Student: The target is a putative beta-lactamase-inhibitor-like, PepSY-like protein from Parafilimonas, possibly one domain of it. The binder is an 86-residue minibinder.
Target sequence: MAKAQLGKIPAAVTDAFAARYPHATHVEWHDKLHNYVAHFKLNSCIIMASFSSKGEWQGSERELEFSQLPGEVKDGFSKSKYAGREKKAAFEVQELGKPLRYRINVQKSGIQKKNLYFDVNGRLLKESITL
Starting binder: QPIELEQNPEYEEVSVIYEDKNGKERKIPFSEFLDMGENSDDKEAARNAKLIKKVVKEAKKKGKSLMDVFERYSEKLVFIFKKVLQ

Modelled complex:
């Protein structure tokens, strides 16, 4: 999906974004057809935040260095069968109404990517592969 | 269009997550996805779905992770997707 034009993002969404993330820069909108996702920088962090078409915040992900992951999450990853994969990215994941979680993106040599989701105690909650 | 295959270790359920023709996110059981492939008018999609059903059954019988199957058969899975859910 190409980026949505700015004139097609509902005002409710852009107003909610501006209220929640004052001073955000490098804002890029993605129309996911079930929600709207802003990719942006704030306080030197790369953040992705999701909103319903009515402007309801649904959650966010903040990119982390691997050193910034909680120790228990690093431990949980190291005990997983994916510990030997190339670590591509890590994220702090906040979803509305849910505890803080962490996503580690790994890649097998080539084109396949996997997302591993951990709770704060390092328990693997789910995993997916994007093809 | 990318597709996502999600497995929750607590429930061992596998779902296919994709964007439908109207651009809406959908989530269906992996078994349903393979049934659609097997019943497809496209002979290659049907052949791929039958193969993957056999491989999944064997992997489950041996207690092996289905993620390895999804990685190995990713091109065939994408082919089935394009024929039955595009």
């Amino acid at each position: 999906m190409a980026k949505a034009q700015l004139g097609k993002i509902p005002a409710a969404v852009t107003d909610a974004f501006a209220a929640r993330y004052p001073h955000a820069t490098h804002v890029e909108w993605h129309d996911k057809l079930h929600n709207y996702v802003a990719h942006f920088k704030l306080n030197s962090c790369i953040i992705m935040a999701s909103f319903s078409s009515k402007g309801e915040w649904q959650g966010s992900e903040r990119e982390l260095e691997f050193s910034q992951l909680p120790g228990e999450v690093k431990d949980g990853f190291s005990k997983s069968k994916y510990a030997g994969r190339e670590k591509k990215a890590a994220f702090e994941v906040q979803e509305l109404g849910k505890p803080l979680r962490y996503r580690i993106n790994v890649q097998k040599s080539g084109i396949q990517k996997k997302n591993l989701y951990f709770d704060v105690n390092g328990r693997l909650l789910k995993e997916s592969i994007t093809l | 269009q990318p597709i996502e295959l999600e497995q929750n270790p607590e429930y061992e359920e596998v779902s296919v997550i994709y964007e439908d023709k109207n651009g809406k996110e959908r989530k269906i059981p992996f078994s349903e996805f393979l049934d659609m492939g097997e019943n497809s008018d496209d002979k290659e999609a049907a052949r791929n779905a039958k193969l993957i059903k056999k491989v999944v059954k064997e992997a489950k019988k041996k207690g092996k992770s289905l993620m390895d199957v999804f990685e190995r058969y990713s091109e065939k899975l994408v082919f089935i997707f394009k024929k039955v859910l595009q």
How does the starting design sit?

Tutor: Strand 1 of the binder lies along the target strand that ends at L131. The backbones of binder I3, L5 and Q7 hydrogen-bond with target L131, I129 and E127, while binder E6 forms a salt bridge with target K126. Helix 3 adds M67 and F70 against I129, and S74, L77 and V78 against L131. Its E71 forms salt bridges with target R85, K108 and K114. Remember that a structure prediction model supplies all of this, poses and binding outcomes alike; no assay has tested any of it.

Student: So if I introduce I3E/E71L, does binding go down?

Tutor: Yes, the model predicts a drop, so the template stays. I3 rests on target L131, and E71 answers three basic target residues. With both swaps, the model no longer settles on a trustworthy pose. Probably a charge suits L131 poorly and leucine can't replace E71's charge, but the pair can't be separated.

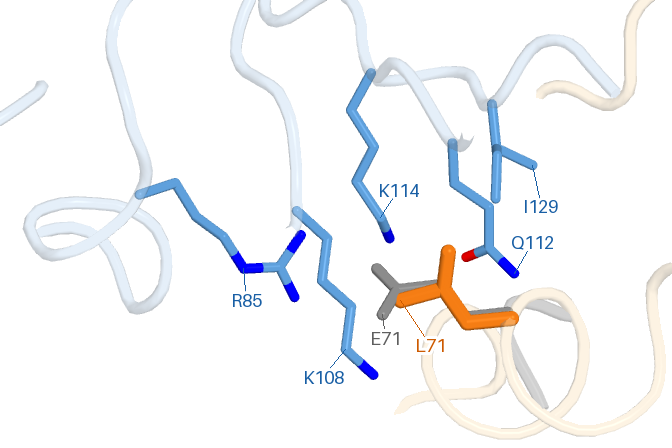
E71L, laid onto the earlier design's pose, with target R85, K108, Q112, K114 and I129; the old side chain is gray, the new one orange and the target blue. Only one of the repeated predictions is pictured each time, with dashes for its possible hydrogen bonds; the text follows the consensus of the predictions, so the two can differ.

Student: Is E25D/E71H something I'd regret ordering, binding-wise?

Tutor: Probably; predicted binding gets worse, and the template stands. E25, on strand 3, has no steady target contact to lose. E71 has its salt bridges, and histidine brings no negative charge to replace them, which is the likelier problem. Again the pose becomes unreliable.

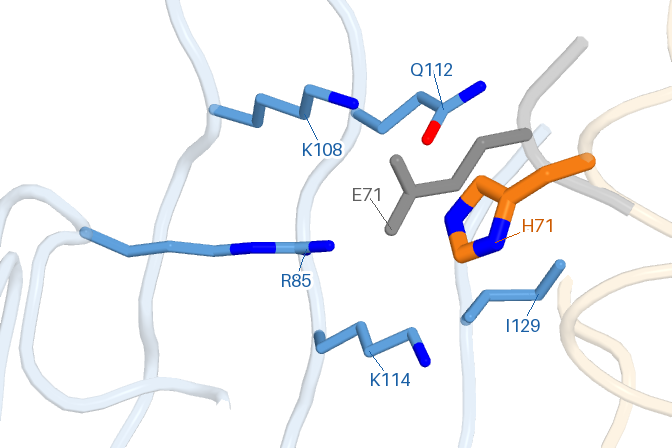
E71H beside target R85, K108, Q112, K114 and I129.

Student: What happens to binding if we go with I3S/E10D/R26T?

Tutor: It gets weaker, by prediction, and we keep the template. I3 loses its greasy side chain facing L131, and serine is small and polar, so that swap may hurt. E10D keeps the charge that pairs with target R123, and R26 has no steady contact here. With no dependable pose, the blame can't be divided.

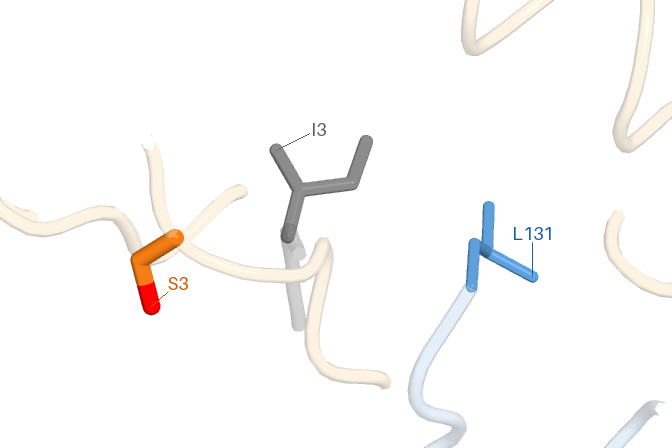
I3S, laid onto the earlier design's pose, with target L131.

Student: Should E4I/K24R go into the affinity-maturation round?

Tutor: Yes; the pair is predicted to boost binding, and both swaps join the template. The contacts don't make the reason obvious. E4 gives up a hydrogen bond to target S128, and I4 only grazes S128, I129 and T130. On strand 3, R24 now rests against target H34. L5 reaches L131, while I3 and S74 lose their side-chain contact with it.

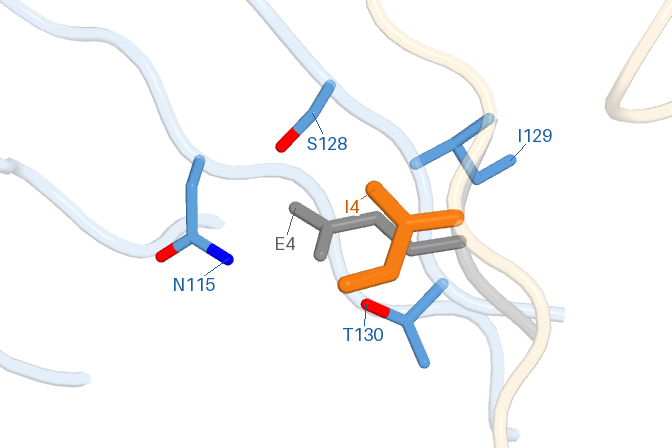
E4I near target N115, S128, I129 and T130.

Student: Is I3F/L5I/E71D tolerated without loss of affinity?

Tutor: Yes, with predicted affinity about unchanged, so the template isn't updated. F3 and I5 both keep their backbone hydrogen bonds and touch L131. D71 is the surprise: it retains the negative charge but loses the listed salt bridges, leaving only a light touch on I129. The gains at L131 may offset that, though the mutant can't prove it.

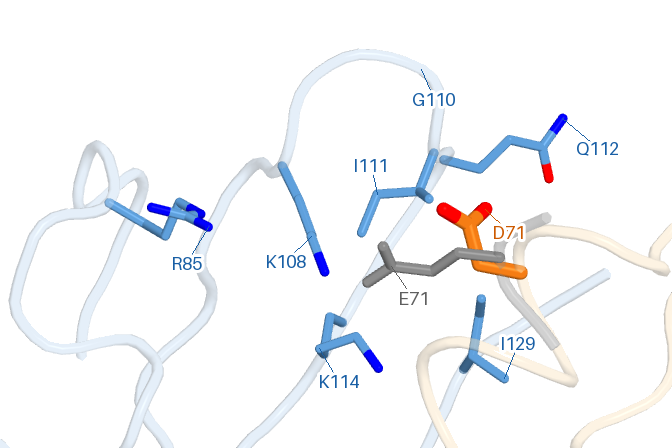
E71D with target R85, K108, G110, I111, Q112, K114 and I129.

Student: So if I introduce Q7E/E19K, does binding go down?

Tutor: No, it's predicted to hold steady, and the template remains. E7 keeps the backbone hydrogen bond with target E127, even though two like charges now sit close together. K19 loses E19's faint contact with target L33. The preserved backbone pairing may be what makes E7 bearable.

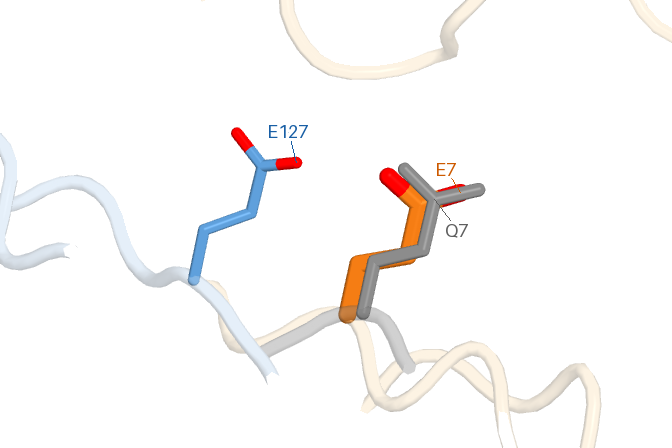
Q7E beside target E127.

Student: Is E6A/E10Q something I'd regret ordering, binding-wise?

Tutor: Probably; binding is predicted to worsen, so neither swap is kept. E6 has the salt bridge with target K126 and also lies against S128. Alanine is small and uncharged, so it can't replace that. E10 has no steady contact in this template, which points towards E6A without proving it. The predicted pose is lost.

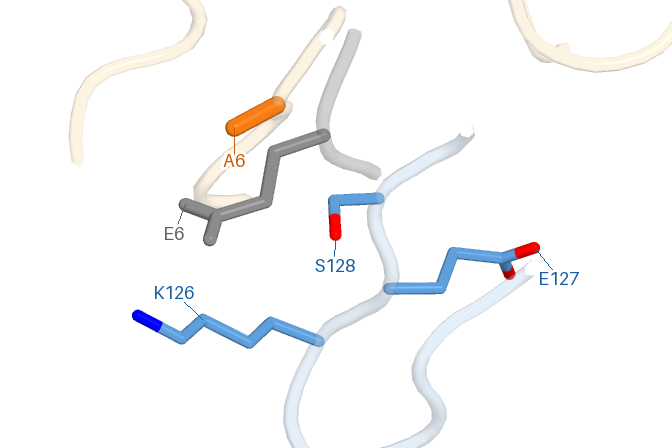
E6A near target K126, E127 and S128.

Student: What happens to binding if we go with M67A/D68N?

Tutor: It gets much weaker, according to the model, and the template stays. M67 covers target E127, S128 and I129 from helix 3, whereas D68 has no steady contact. Alanine is probably too small to fill methionine's place. No reliable pose remains to check that against.

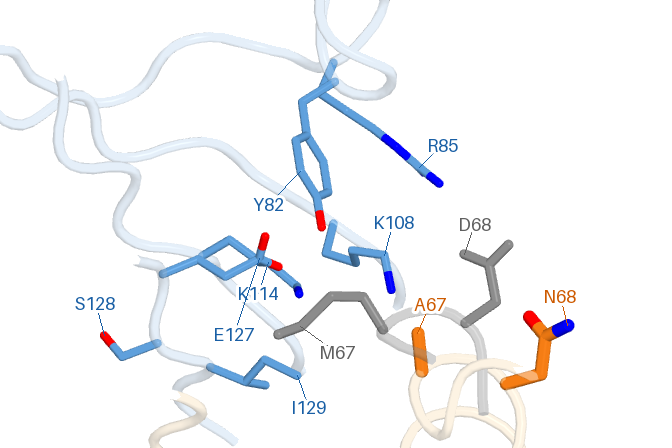
M67A and D68N near target Y82, R85, K108, K114, E127, S128 and I129.

Student: Should L5I/Q7V go into the affinity-maturation round?

Tutor: Yes; they're predicted to improve binding, and both enter the template. I5 and V7 keep the backbone hydrogen bonds with target I129 and E127. I5 touches L131 but no longer I129, while I3 regains its contact with L131. That modest reshuffle doesn't fully explain the gain, and the two swaps aren't separated.

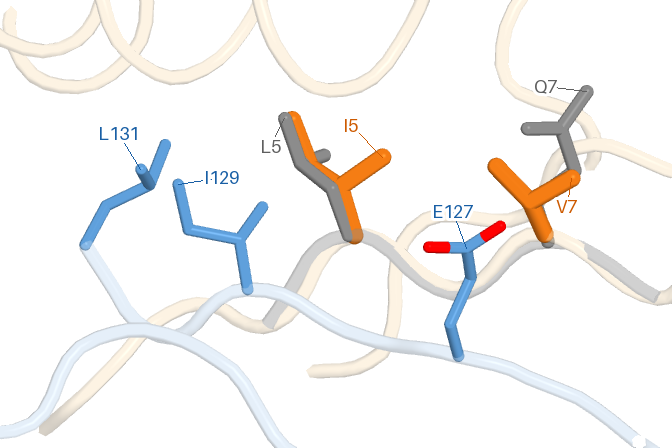
L5I and Q7V along target E127, I129 and L131.

Student: Is N8Q/E71Q tolerated without loss of affinity?

Tutor: No, a large loss of affinity is predicted, and the template is unchanged. Glutamine is close to glutamate in size but carries no charge, so E71's salt bridges with R85 and K114 can't form. That's the likeliest reason, although N8 also rests on target K126 and changes at the same time. The pose is no longer dependable.

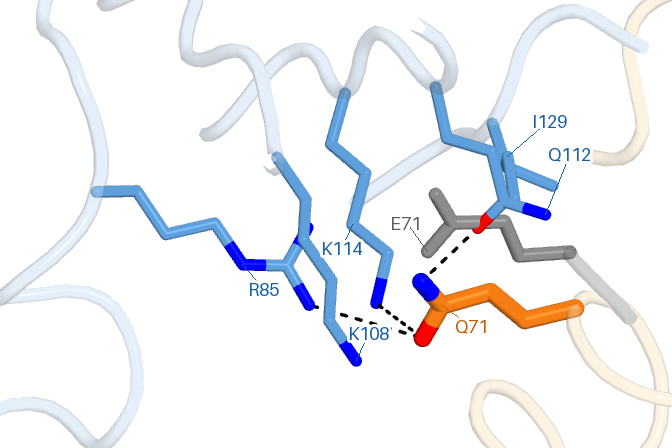
E71Q with target R85, K108, Q112, K114 and I129.

Student: So if I introduce I4L/V7I/R24L, does binding go down?

Tutor: Yes, it's predicted to drop, so the template holds. The contacts don't tell us why. L4 grazes the same three residues as I4, I7 keeps the backbone bond with E127, and L24 actually sits more firmly against H34 than R24 does.

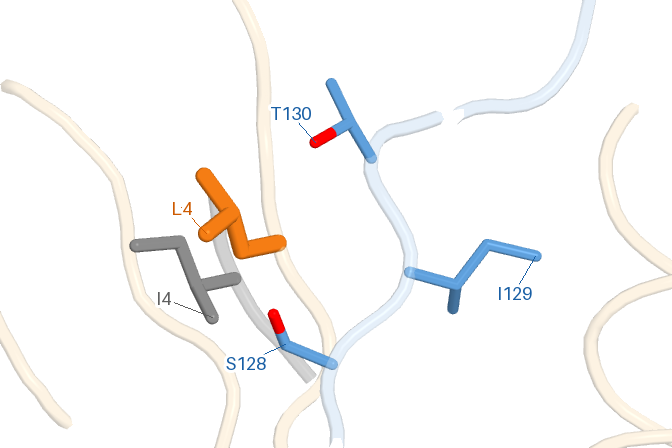
I4L near target S128, I129 and T130.

Student: Is P2E/M67R/F70W something I'd regret ordering, binding-wise?

Tutor: Very likely; predicted binding gets far worse, and we keep the template. M67 touches target K114 as well as E127, S128 and I129, so arginine would bring a positive charge near a lysine. That may be part of it, but P2 and F70 also meet the target, and the pose can't be trusted.

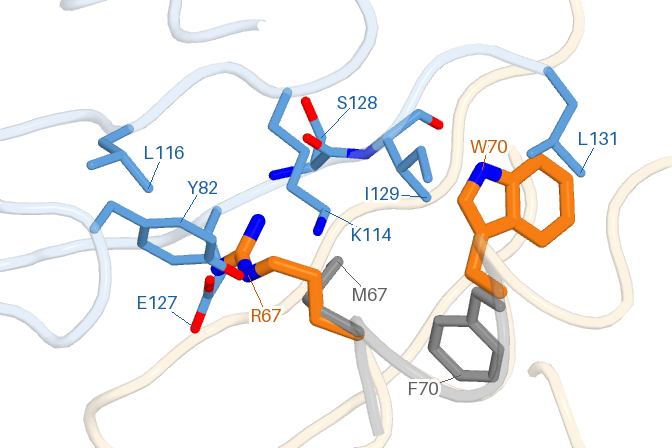
M67R and F70W, laid onto the earlier design's pose, with target Y82, K114, L116, E127, S128, I129 and L131.

Student: What happens to binding if we go with V7I/E19A/E71F?

Tutor: It's predicted to weaken severely, so the template stays put. Phenylalanine at 71 is greasy and uncharged, a likely mismatch for R85 and K114. E19A also removes a side chain that rests on target L33, so E71F can't take all the blame. Once more, no sound pose emerges.

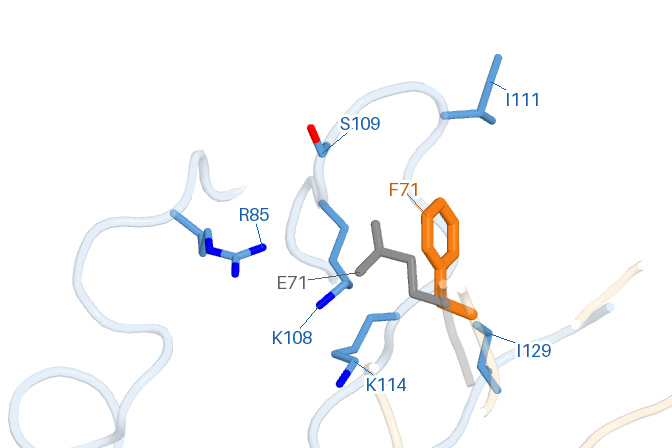
E71F with target R85, K108, S109, I111, K114 and I129.

Student: Should V7F/G23D go into the affinity-maturation round?

Tutor: No; the pair is predicted to undermine binding, and the template remains. Here the model does give a pose, but a shifted one. Residue 7 now pairs with target I129 instead of E127, and I5 with L131 instead of I129. I3 loses L131 altogether. E6 gains hydrogen bonds to N115 and S128, evidently not enough. Phenylalanine's bulk may drive the shift, but G23D could contribute.

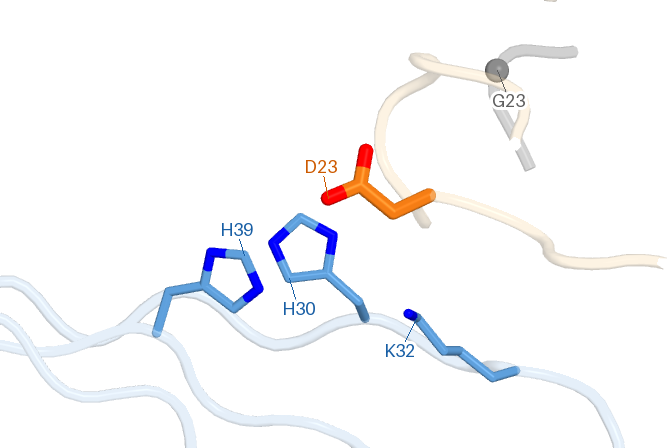
G23D near target H30, K32 and H39, with the old binder laid onto the new pose.

Student: Is I3F/P9L/E19T tolerated without loss of affinity?

Tutor: Yes, and predicted affinity improves greatly; all three swaps join the template. L9 settles against target L124 and L125 and gains a backbone hydrogen bond with L125, where P9 only brushed the area. Greasy leucine probably suits those leucines. F3 keeps I3's contacts with L131, while T19 gives up L33. Nearby, E10 gains a salt bridge with R101, and R24's side chain hydrogen-bonds to the backbone of L33. The three swaps still share the credit.

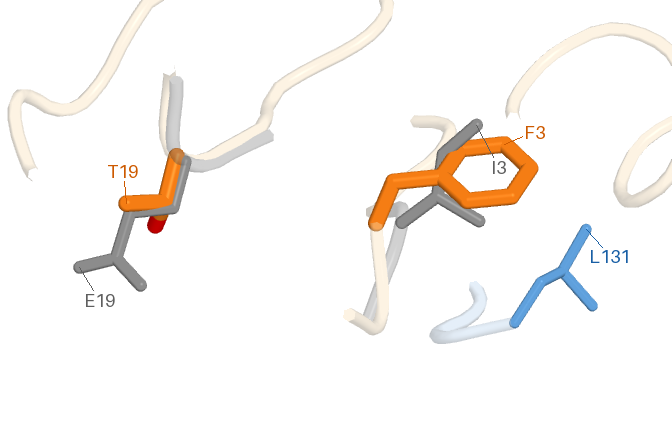
I3F and E19T, with target L131 and the old binder laid onto the new pose.

Student: So if I introduce E10Y/F70W, does binding go down?

Tutor: Yes, the predicted drop is large, and the template stays. Y10 loses the salt bridge with R101 and the backbone hydrogen bond with L125, keeping only a light touch there. Tyrosine has no negative charge to offer R101, a plausible cause. W70 contacts I129 more firmly than F70, yet that doesn't rescue the mutant. R24 also lets go of L33.

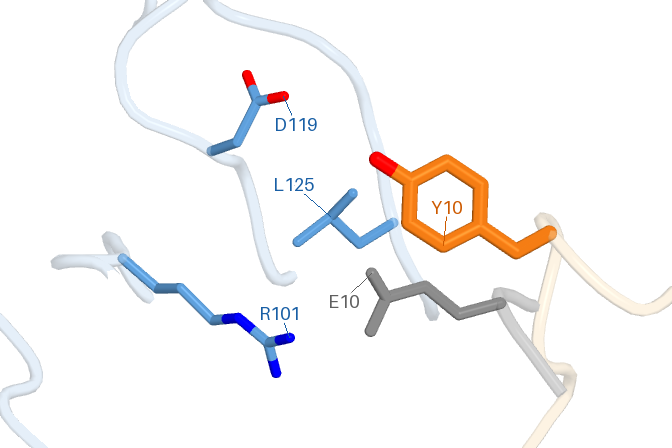
E10Y near target R101, D119 and L125.

Student: Is I5Y/E6Q/R24N something I'd regret ordering, binding-wise?

Tutor: Very likely; predicted binding falls a long way, and nothing is carried forward. E6Q removes the charge that pairs with K126, I5Y puts a bulky aromatic ring in the paired strand, and R24N shortens a side chain that reaches L33. Any of these could matter, and with no convincing pose they can't be ranked.

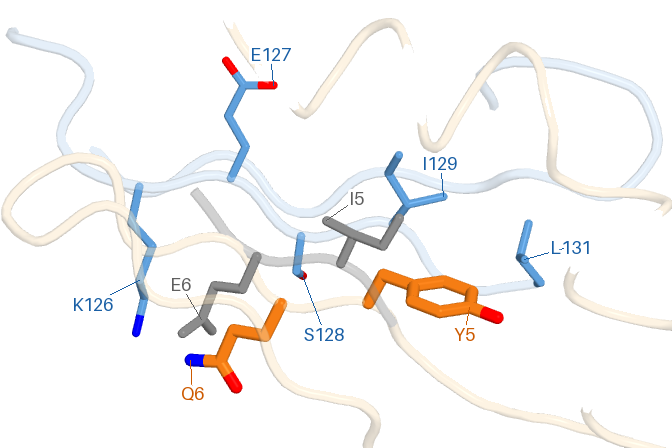
I5Y and E6Q with target K126, E127, S128, I129 and L131.

Student: What happens to binding if we go with I5V/D68N?

Tutor: Nothing really; it's predicted to stay roughly the same, so the template isn't changed. V5 is also greasy and keeps the backbone hydrogen bond with I129. N68 swaps a salt bridge with target K81 for a hydrogen bond. E10's salt bridge with R101 and R24's hydrogen bond to L33 disappear too, so neither looks decisive by itself.

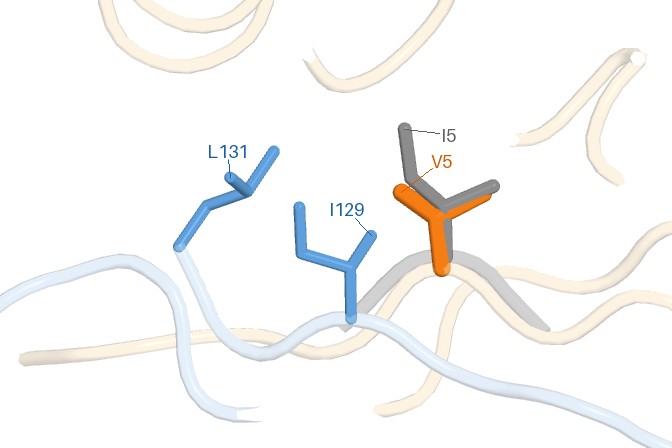
I5V beside target I129 and L131.

Student: Should E6K/M67Y go into the affinity-maturation round?

Tutor: No; they're predicted to undermine binding badly, and the template stands. E6K puts a positive charge where target K126 wants a negative one, so repulsion is likely. M67Y replaces a flexible side chain that touches K114, E127, S128 and I129. Both sites matter in the template, and the pose collapses, so the damage can't be apportioned.

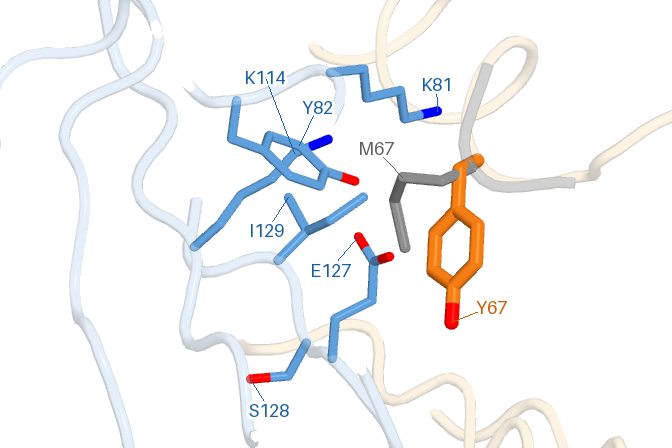
M67Y near target K81, Y82, K114, E127, S128 and I129.

Student: So which design finishes on top?

Tutor: The I3F/P9L/E19T mutant, which also carries E4I, K24R, L5I and Q7V. It's predicted to bind far better than the starting design.
Final binder: QPFIIEVNLEYEEVSVIYTDKNGRERKIPFSEFLDMGENSDDKEAARNAKLIKKVVKEAKKKGKSLMDVFERYSEKLVFIFKKVLQ

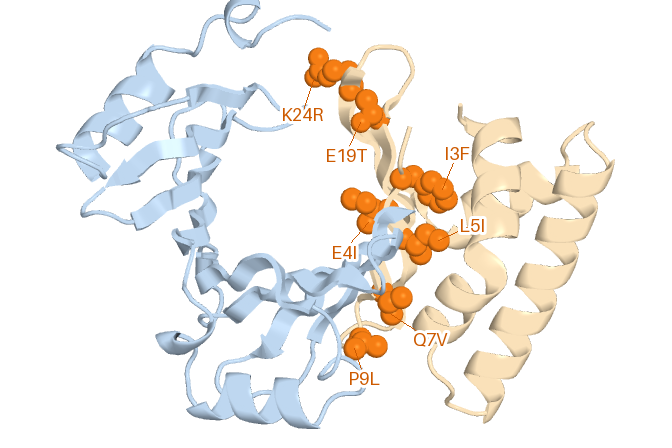
The whole final complex, with the target pale blue, the binder pale orange and the side chains that differ from the start as orange spheres.

Student: What does this target want from a binder, then?

Tutor: The predictions favor a strand that pairs with target residues 125 to 131, with greasy side chains at binder positions 3 and 5. Isoleucine and phenylalanine both serve at 3, while leucine, isoleucine and valine all serve at 5. Charged or polar residues at 3, and tyrosine at 5, appear only in losing mutants. Position 7 accepts glutamine, glutamate or valine, but phenylalanine comes with a shifted strand. Leucine at 9 looks promising against L124 and L125, though it arrived with two other swaps.

Charge matters as well. Keep glutamate at 6 for K126: alanine, glutamine and lysine all come with losses. Keep an acid at 71 for R85, K108 and K114. Aspartate held steady there in one combination, while leucine, histidine, glutamine and phenylalanine all sit in losing ones. Glutamate at 10 is also the safer choice, with less certainty. On helix 3, keep methionine at 67, since alanine, arginine and tyrosine each accompany a severe predicted loss. Above all, avoid uncharged or positive side chains facing the target's basic patch, and polar ones facing L131. Most swaps were tested in company, so treat these as strong hints, not isolated effects.